Shaping a nanobody against SoxZ

Our starting design is a nanobody modelled against SoxZ, a thiosulfate oxidation carrier complex protein from Arcobacteraceae. It sits across a helical stretch and neighbouring strands, touching them with all three CDR loops.

The target: MSVKEINLKEHGNFIYGTLDGVDFVPSGVIRENNQAYSASVKLKFIMKSTVVKEINGTQIPTIRANSQIIKIECKDEELPALALKYNDLVGKDLLINYGGRDGDTFKLQNEKDIINIK

The starting nanobody: QVQLVESGGGSVQAGGSLRLSCAASGSIGIANVYGWYRQAPGKQRELVAAIFEDGITYYADFVKGRFTISRDNAKNTVYLQMNSLKPEDTAVYYCKALDFSTGGRFGATTYWGQGTQVTVSS

Structure prediction before any mutation:
């Protein structure tokens, strides 16, 4: 078994999961209060684990999944490149340092804190 | 069954120009993002330019001021105008598209072209 070395840059909250998909939002204005918002790329992560259920004396593996969305704020001119970059990572396992919340969505602390594990 | 087909590659002298085209074959909607990548022998594939459906563009530093990406949504085609070409621009150029219309939110479909050779001689 090989050992994979990961050099973390900062302390923080980390999520480990598979990138399931990417979405993107250009900058704009919220109509209700005229608040401007930055462009962003949103990363949907799936965290899967296997639990074993016993049915009639037989142990059956069952998959449990949870998801989390991480938001990466960016400039409009960065959006096309970031969307392409992260879409290339769909299906990969990533370790991400995240912080701050916008509702149920967490924000990325630092772009350099996205580590491709597999 | 959608394919991206690149054209416009070829050989040119340094300082010359080429225009690459990437057209979708089949019934693809308007892709949300197009990107041009290149890969020189022995090197990693790298992003050259990208264009978003609303016209926002991105250019790698090594091509700024020399290359222009554009799209024609009526023809479902993206272009890369390459001016002031250098021998270092010699590579296979690939077109990439992301289409969210078929996969819904978070479910982009990715398309790649087969590539077109660009050779710039000194």
């Amino acid at each position: 078994m090989s050992v994979k070395e990961i050099n973390l840059k900062e302390h923080g909250n980390f999520i480990y999961g598979t990138l399931d998909g990417v979405d993107f939002v250009p900058s704009g204005v919220i109509r209700e209060n005229n608040q401007a918002y930055s462009a962003s790329v949103k990363l949907k992560f799936i965290m899967k684990s296997t639990v074993v259920k016993e049915i009639n004396g037989t142990q059956i593996p069952t998959i449990r999944a949870n998801s989390q969305i991480i938001k990466i704020e960016c400039k409009d001119e960065e959006l096309p490149a970031l969307a392409l970059k992260y879409n290339d990572l769909v299906g990969k396992d990533l370790l991400i340092n995240y912080g701050g919340r916008d509702g149920d969505t967490f924000k990325l602390q630092n772009e350099k804190d996205i580590i491709n594990i597999k | 069954q959608v394919q991206l087909v690149e054209s416009g590659g070829g050989s040119v002298q340094a300082g010359g120009s080429l225009r690459l085209s990437c057209a979708a074959s089949g019934s693809i909607g308007i892709a949300n993002v197009y990107g041009w990548y290149r890969q020189a022998p022995g090197k990693q594939r790298e992003l050259v330019a990208a264009i978003f459906e609303d016209g926002i563009t991105y250019y790698a530093d090594f091509v700024k001021g020399r290359f222009t990406i554009s799209r024609d949504n009526a023809k479902n085609t993206v272009y890369l105008q390459m001016n002031s070409l250098k021998p270092e621009d010699t590579a296979v150029y690939y077109c990439k598209a992301l289409d969210f219309s078929t996969g819904g939110r978070f479910g982009a479909t990715t398309y790649w072209g087969q590539g077109t050779q660009v050779t710039v001689s000194s």

Numbering runs sequentially along each chain, without an antibody scheme. On the helical side, the binder's V33, A50, F52, I56, Y58 and L98 cover a largely nonpolar patch around target P80 and L84, while binder K96 pairs with target D88. On the strand side, CDR3 lays F100 against target V22 and F24, R105 against D23, and F106 across G21, V22, D23, K42, K44 and I69. Every structure here is computed, and every outcome comes from comparing predicted interfaces, with nothing measured.

Can you tell me whether I56L/L98E/F106L makes this a weaker binder? Yes, it is predicted to be weaker, with no reliable placement on the target. In the parent, I56 touches target D76 and P80, L98 lies on A83, L84 and N87, and F106 covers the strands. A charge on the nonpolar helical face could be costly, as could losing the ring, but we cannot separate the effects.

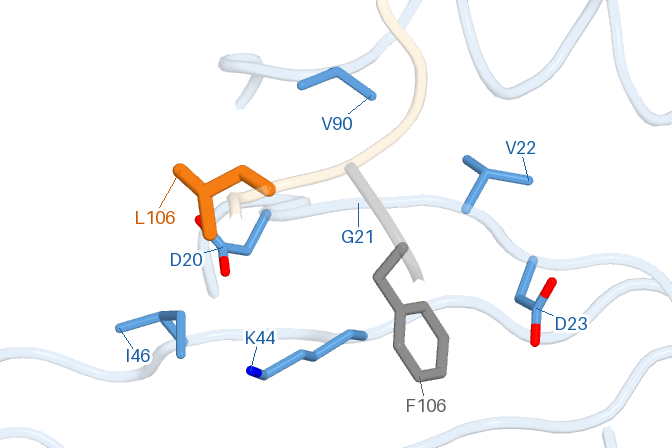
F106L laid onto the parent's pose, with the old side chain gray, the new one orange, and target residues including V22, D23 and K44 blue. In every panel, a dashed line is a polar contact in that particular model; the text counts only contacts that most of the models share.

Does binding survive L98Y/F106V intact? No, predicted binding weakens greatly, and the mutant's position is uncertain. Tyrosine may crowd the target helix where leucine fitted, while the short valine may leave much of the strand surface uncovered.

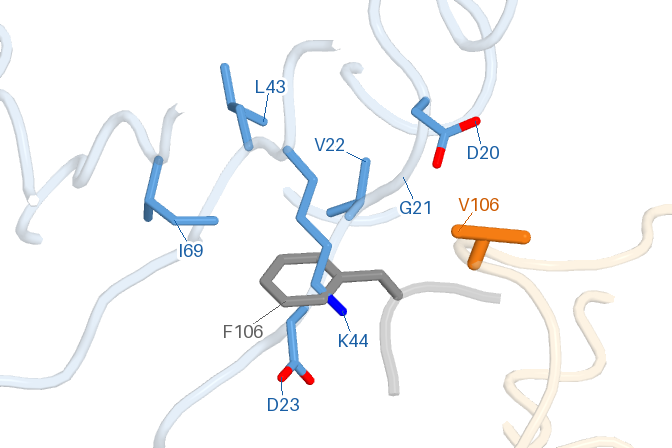
F106V beside target G21, V22, D23, K44 and I69.

Would you expect V33A/D54G to improve, impair or maintain binding? It likely impairs it, and no dependable pose emerges. The parent's V33, in CDR1, reaches target F24, P80 and L84, whereas D54 only grazes P26. Alanine plausibly leaves a hydrophobic gap, though glycine could also loosen CDR2.

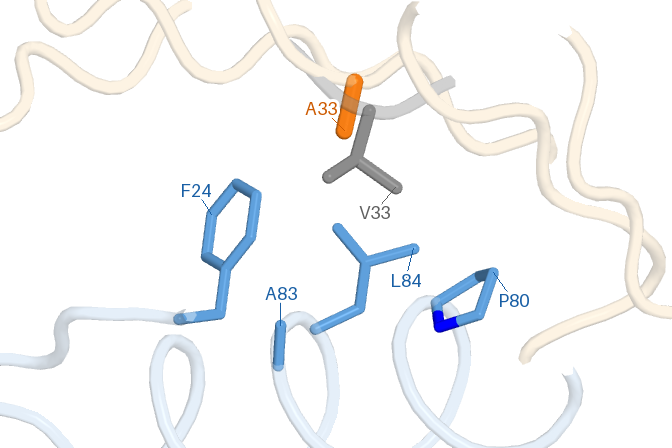
V33A among target F24, P80, A83 and L84.

Might N32I/K96N/F106Y give us a weaker binder? Yes, far weaker in the prediction, with no clear docking. Asparagine cannot keep K96's salt bridge to target D88, tyrosine brings a hydroxyl to the strand contact, and isoleucine changes the shape offered to target F24. Any of these could contribute.

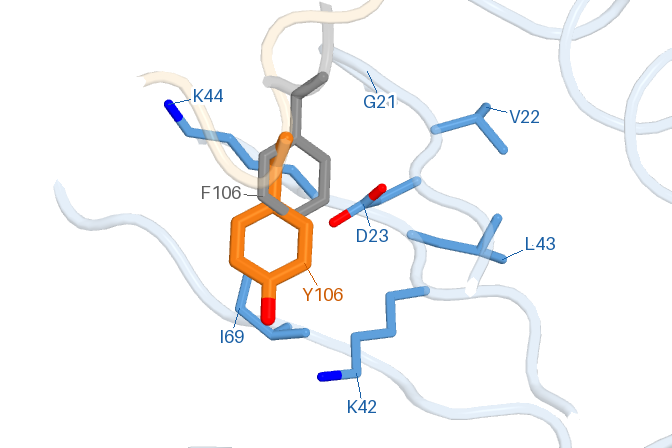
F106Y near target V22, D23, K42, K44 and I69.

Does binding come through G35H/F106K unharmed? No, it is predicted to fall sharply, and the pose is unresolved. Binder G35 just brushes target L84, so histidine may lack room. Lysine at 106 would put a positive charge near target K42 and K44, where a ring previously packed.

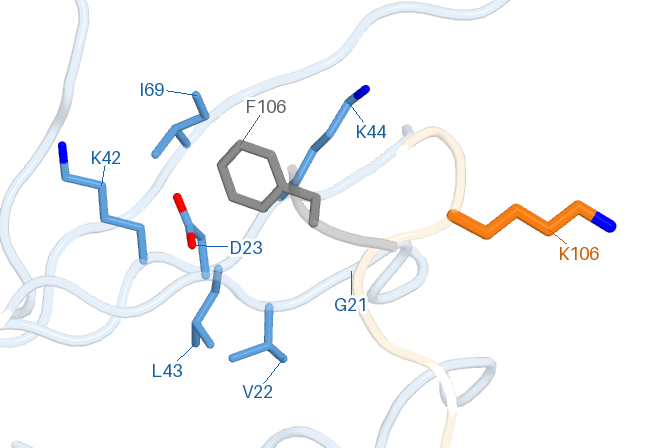
F106K overlaid on the parent's pose, with target D23, K42, K44 and I69.

What is your estimate for V33I/T57K: better, worse or unchanged? Likely about unchanged, so we keep the parent. Isoleucine meets target F24, P80 and L84 just as valine does, suggesting room for one more carbon, and residue 57 still only skims target E77. Elsewhere, binder Y37 gains a hydrogen bond to target D88, while L98 leaves A83.

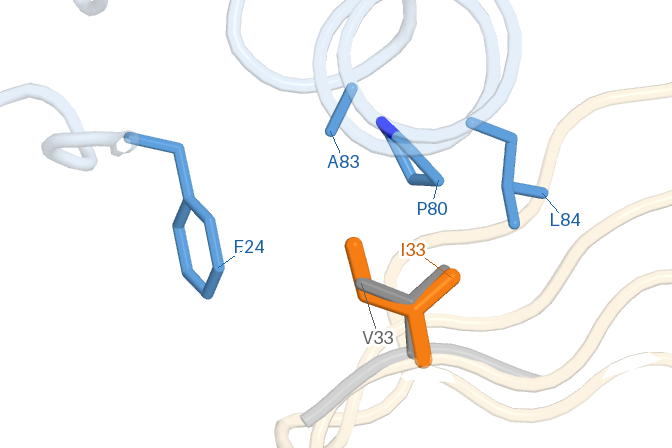
V33I with target F24, P80, A83 and L84.

Would you say N32L/T57K weakens the binder? The prediction is roughly equivalent, and the parent stays. Leucine rests on target F24 as asparagine does, so extra hydrophobicity here seems to buy little. Binder K57 remains at the margin, although its neighbour Y58 picks up target P80.

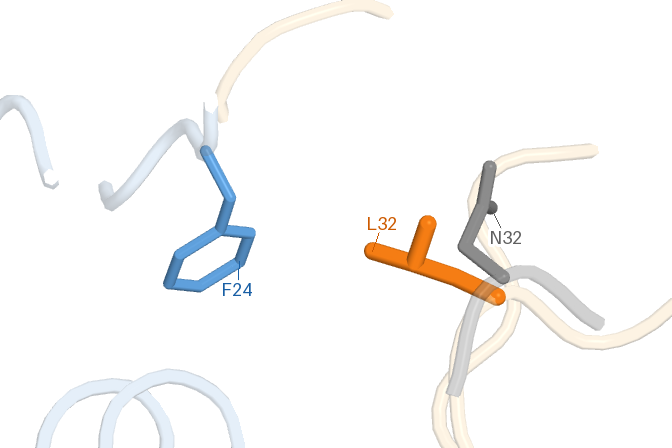
N32L next to target F24.

Is binding preserved with A50F/F52L? No, the modelled binding is much poorer, with no trustworthy pose. In the parent's CDR2, A50 sits directly on target P80, and F52 touches F24, P26 and L79. A phenyl ring may be too bulky at 50, but this pair does not isolate either mutation.

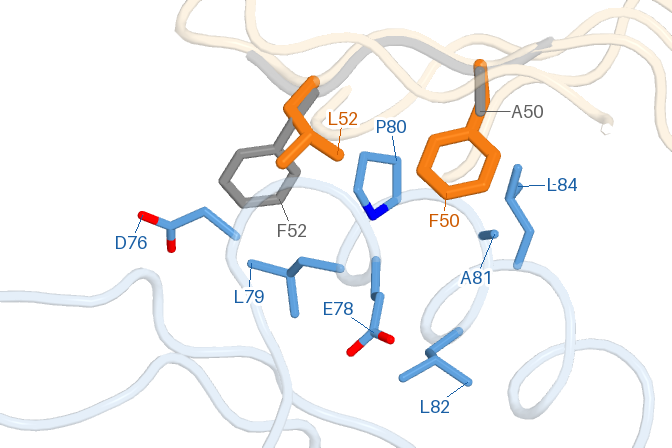
A50F/F52L superimposed on the parent's pose, near target L79, P80, A81 and L84.

Should D54N/F100K improve, impair or maintain binding? It is predicted to improve it greatly, and this mutant becomes the parent. Where F100 lay on target V22 and F24, lysine keeps the F24 contact and adds a salt bridge to D23. Its hydrocarbon stem and charged tip seem well suited to an aromatic residue beside an acid. Binder F106 also gains a backbone hydrogen bond with target V22, Y58 reaches P80, and L98 trades A83 for F24. Residue 54 still hardly meets target P26, so the contacts point toward lysine without proving it responsible.

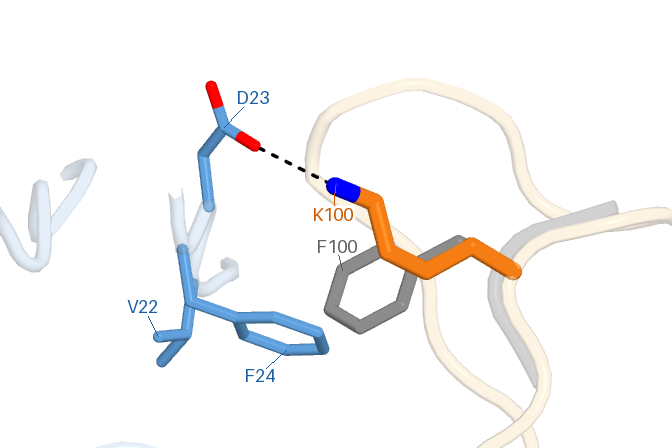
F100K alongside target V22, D23 and F24.

Do you suppose K100I/R105S makes a weaker binder? Yes, a much weaker one by prediction. Isoleucine still touches target F24, but serine scarcely reaches D23. Both salt bridges to that acid disappear, along with binder F106's backbone bond to target V22. CDR3 appears to benefit from positive charge here.

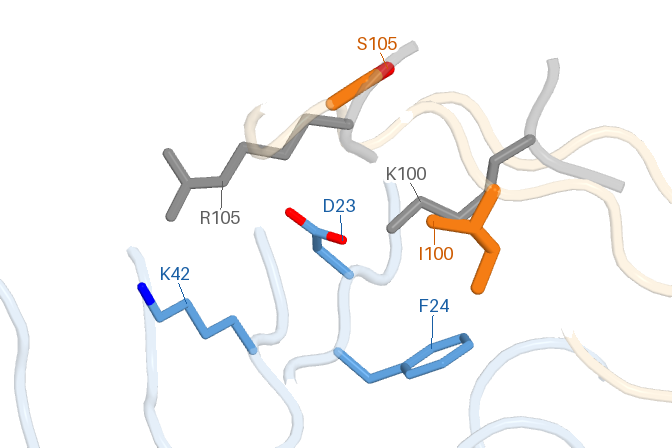
K100I/R105S facing target D23, F24 and K42.

Does binding hold up under I28S/N32P/G103Y? No, it is expected to weaken. Binder positions 28 and 103 make no lasting contact before or after, and proline still meets target F24. Only a contact between framework L47 and target L84 goes, so the contacts explain little.

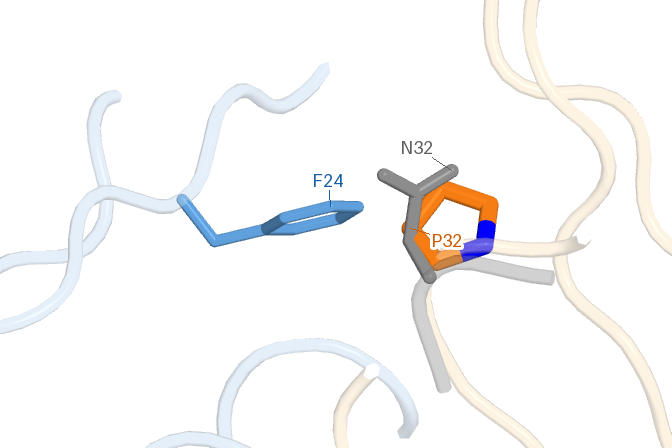
N32P beside target F24.

Which way does A50P/T57D move binding, if at all? Likely downward. Proline extends alanine's contact with target P80 to A81 and L84, and other contacts appear nearby, although binder Y58 loses P80. Aspartate brings a negative charge near target E77. Repulsion, or backbone strain from proline, may outweigh the added packing.

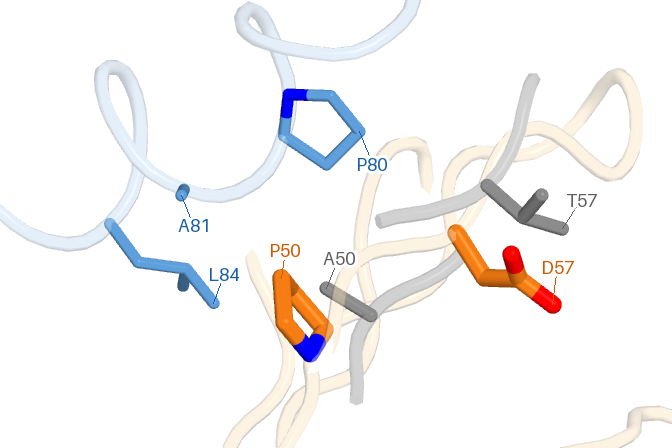
A50P/T57D with target P80, A81 and L84.

Is the binder any weaker with T57V/Y58I? Yes, predicted binding is far weaker. Position 57 stays peripheral, but where tyrosine covers target P80 and A81, isoleucine reaches only A81. Binder L47 also loses target L84, while L98 regains A83. Thinner coverage around P80 may be part of the cost.

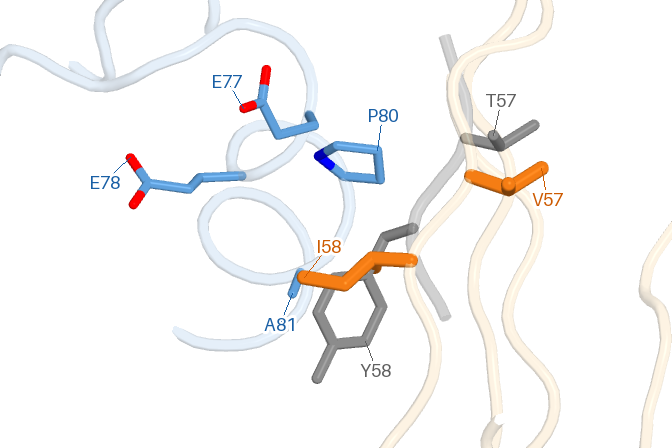
T57V/Y58I near target E77, E78, P80 and A81.

Does binding survive F52L/Y58N/F106W intact? Yes, and it is predicted to improve, so we carry all three forward. Leucine keeps target F24 and L79 and exchanges P26 for P80. Asparagine retains target P80 and A81 and adds a hydrogen bond to the E77 backbone. Tryptophan keeps all of phenylalanine's partners, and its broader ring may cover the strands more fully, though no single mutation can claim the gain. We also learn that F52L can be tolerated, which casts more suspicion on its earlier companion, A50F.

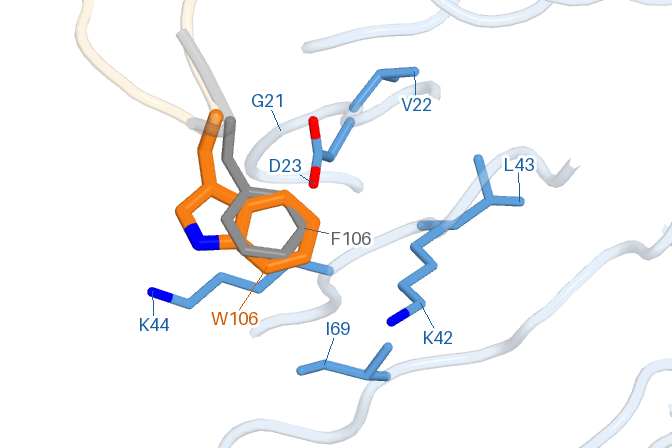
F106W against target G21, V22, D23, K42, K44 and I69.

Will Y34R/G35K help, hurt or make no difference? It likely hurts badly, leaving no convincing bound arrangement. Both CDR1 positions lie at the edge of target L84 in the parent. Long, charged side chains may fit poorly beside that nonpolar residue, or may disturb the nanobody's own packing.

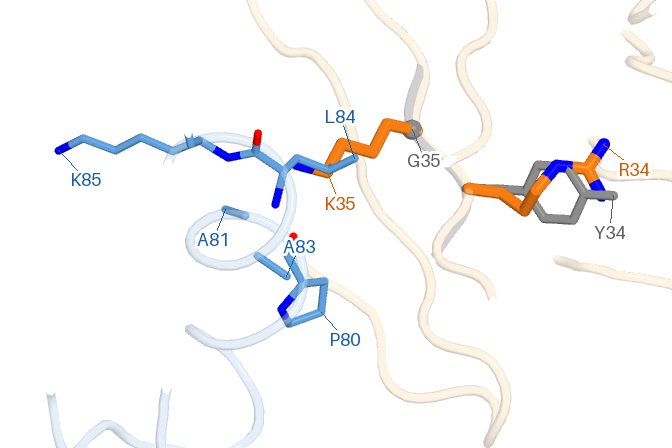
Y34R/G35K placed on the parent's pose, with target P80, A81, L84 and K85.

Could you tell me whether Y34F/N58Y weakens binding? It is predicted to be stronger, in fact, and this becomes the parent. Residue 34 sheds its hydroxyl and still only grazes target L84. The restored tyrosine lies on target P80 and A81, giving up the bond to E77. Binder K100 also loses its salt bridge to target D23, N32 its contact with F24, and T110 its hydrogen bond to N87. These losses do not explain a gain, though a ring may simply suit the helical surface better.

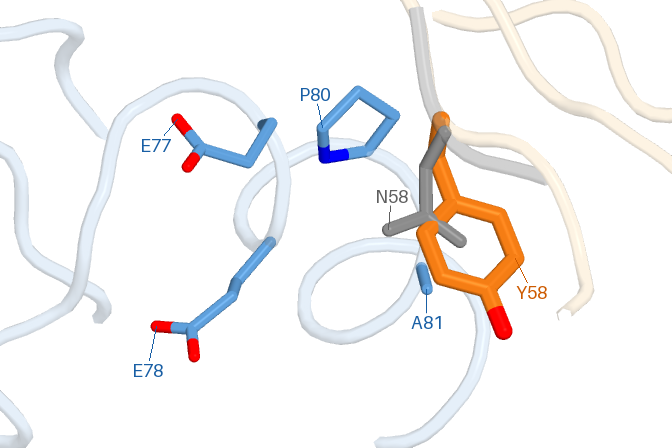
N58Y beside target E77, E78, P80 and A81.

Can binding withstand G35N/R105G? No, computed binding drops steeply, and the mutant cannot be placed with confidence. Glycine removes the arginine that lies against target D23 and pairs with its charge. Asparagine adds bulk at binder position 35, where every replacement so far has accompanied a large loss, though never as a lone mutation.

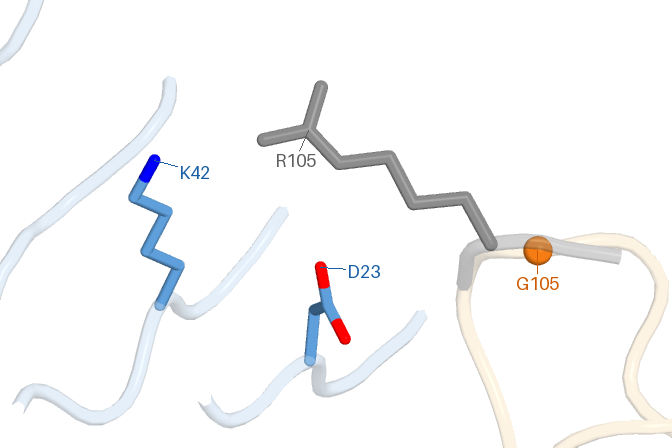
R105G with target D23 and K42.

What would you estimate for F34R/W106D: improved, impaired or maintained? Likely severely impaired. Aspartate forms a salt bridge with target K44, but tryptophan's broad packing and the backbone bond to V22 vanish. Arginine remains marginal to target L84, while binder Y37 shifts from L84 to D88. One new charge pair seems a poor exchange for a large aromatic surface.

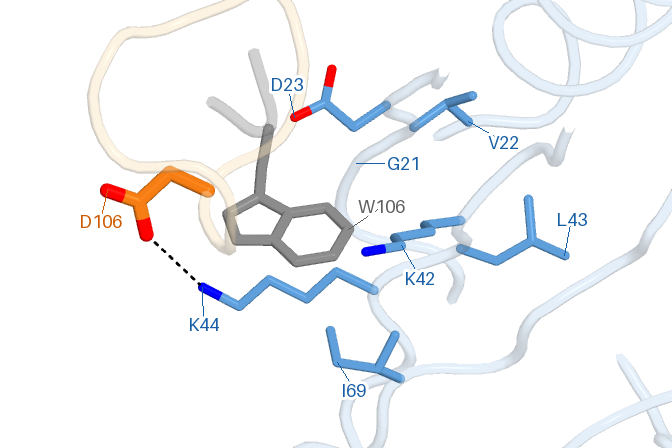
W106D among target V22, D23, K42, K44 and I69.

The best design overall carries Y34F/F52L/D54N/F100K/F106W. It has a confidently modelled interface and is predicted to bind far better than the start.

Its sequence: QVQLVESGGGSVQAGGSLRLSCAASGSIGIANVFGWYRQAPGKQRELVAAILENGITYYADFVKGRFTISRDNAKNTVYLQMNSLKPEDTAVYYCKALDKSTGGRWGATTYWGQGTQVTVSS

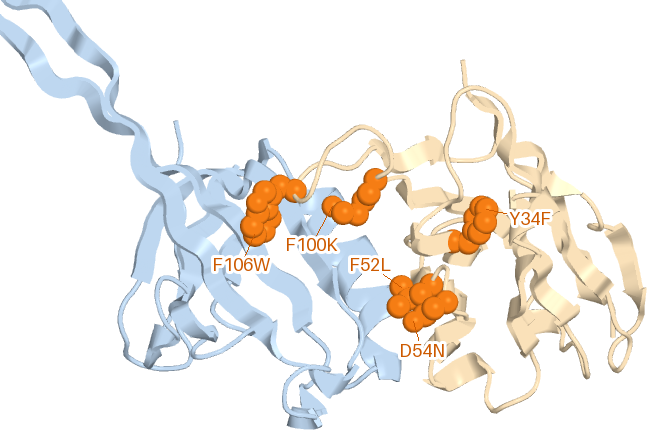
The final complex, with the target pale blue, the binder pale orange, and side chains that differ from the start as orange spheres.

So what does SoxZ want from a binder? On its strands, the predictions favor a broad aromatic at binder position 106, tryptophan or phenylalanine, with a backbone bond to target V22. They favor long, positive side chains nearby: R105 pairs with target D23, and K100, in the final design, rests on F24 and hydrogen-bonds to the V22 backbone. Over the helical patch around target P80 and L84, they favor nonpolar side chains at binder positions 33, 52, 56 and 98 and tyrosine at 58, with K96 answering target D88.

The cautions are inferences, since the mutations always come in groups. The predictions favor keeping binder G35 and A50 small, and they argue against shrinking V33, putting charge at 34, 98 or 106, or stripping away the positive residues near target D23.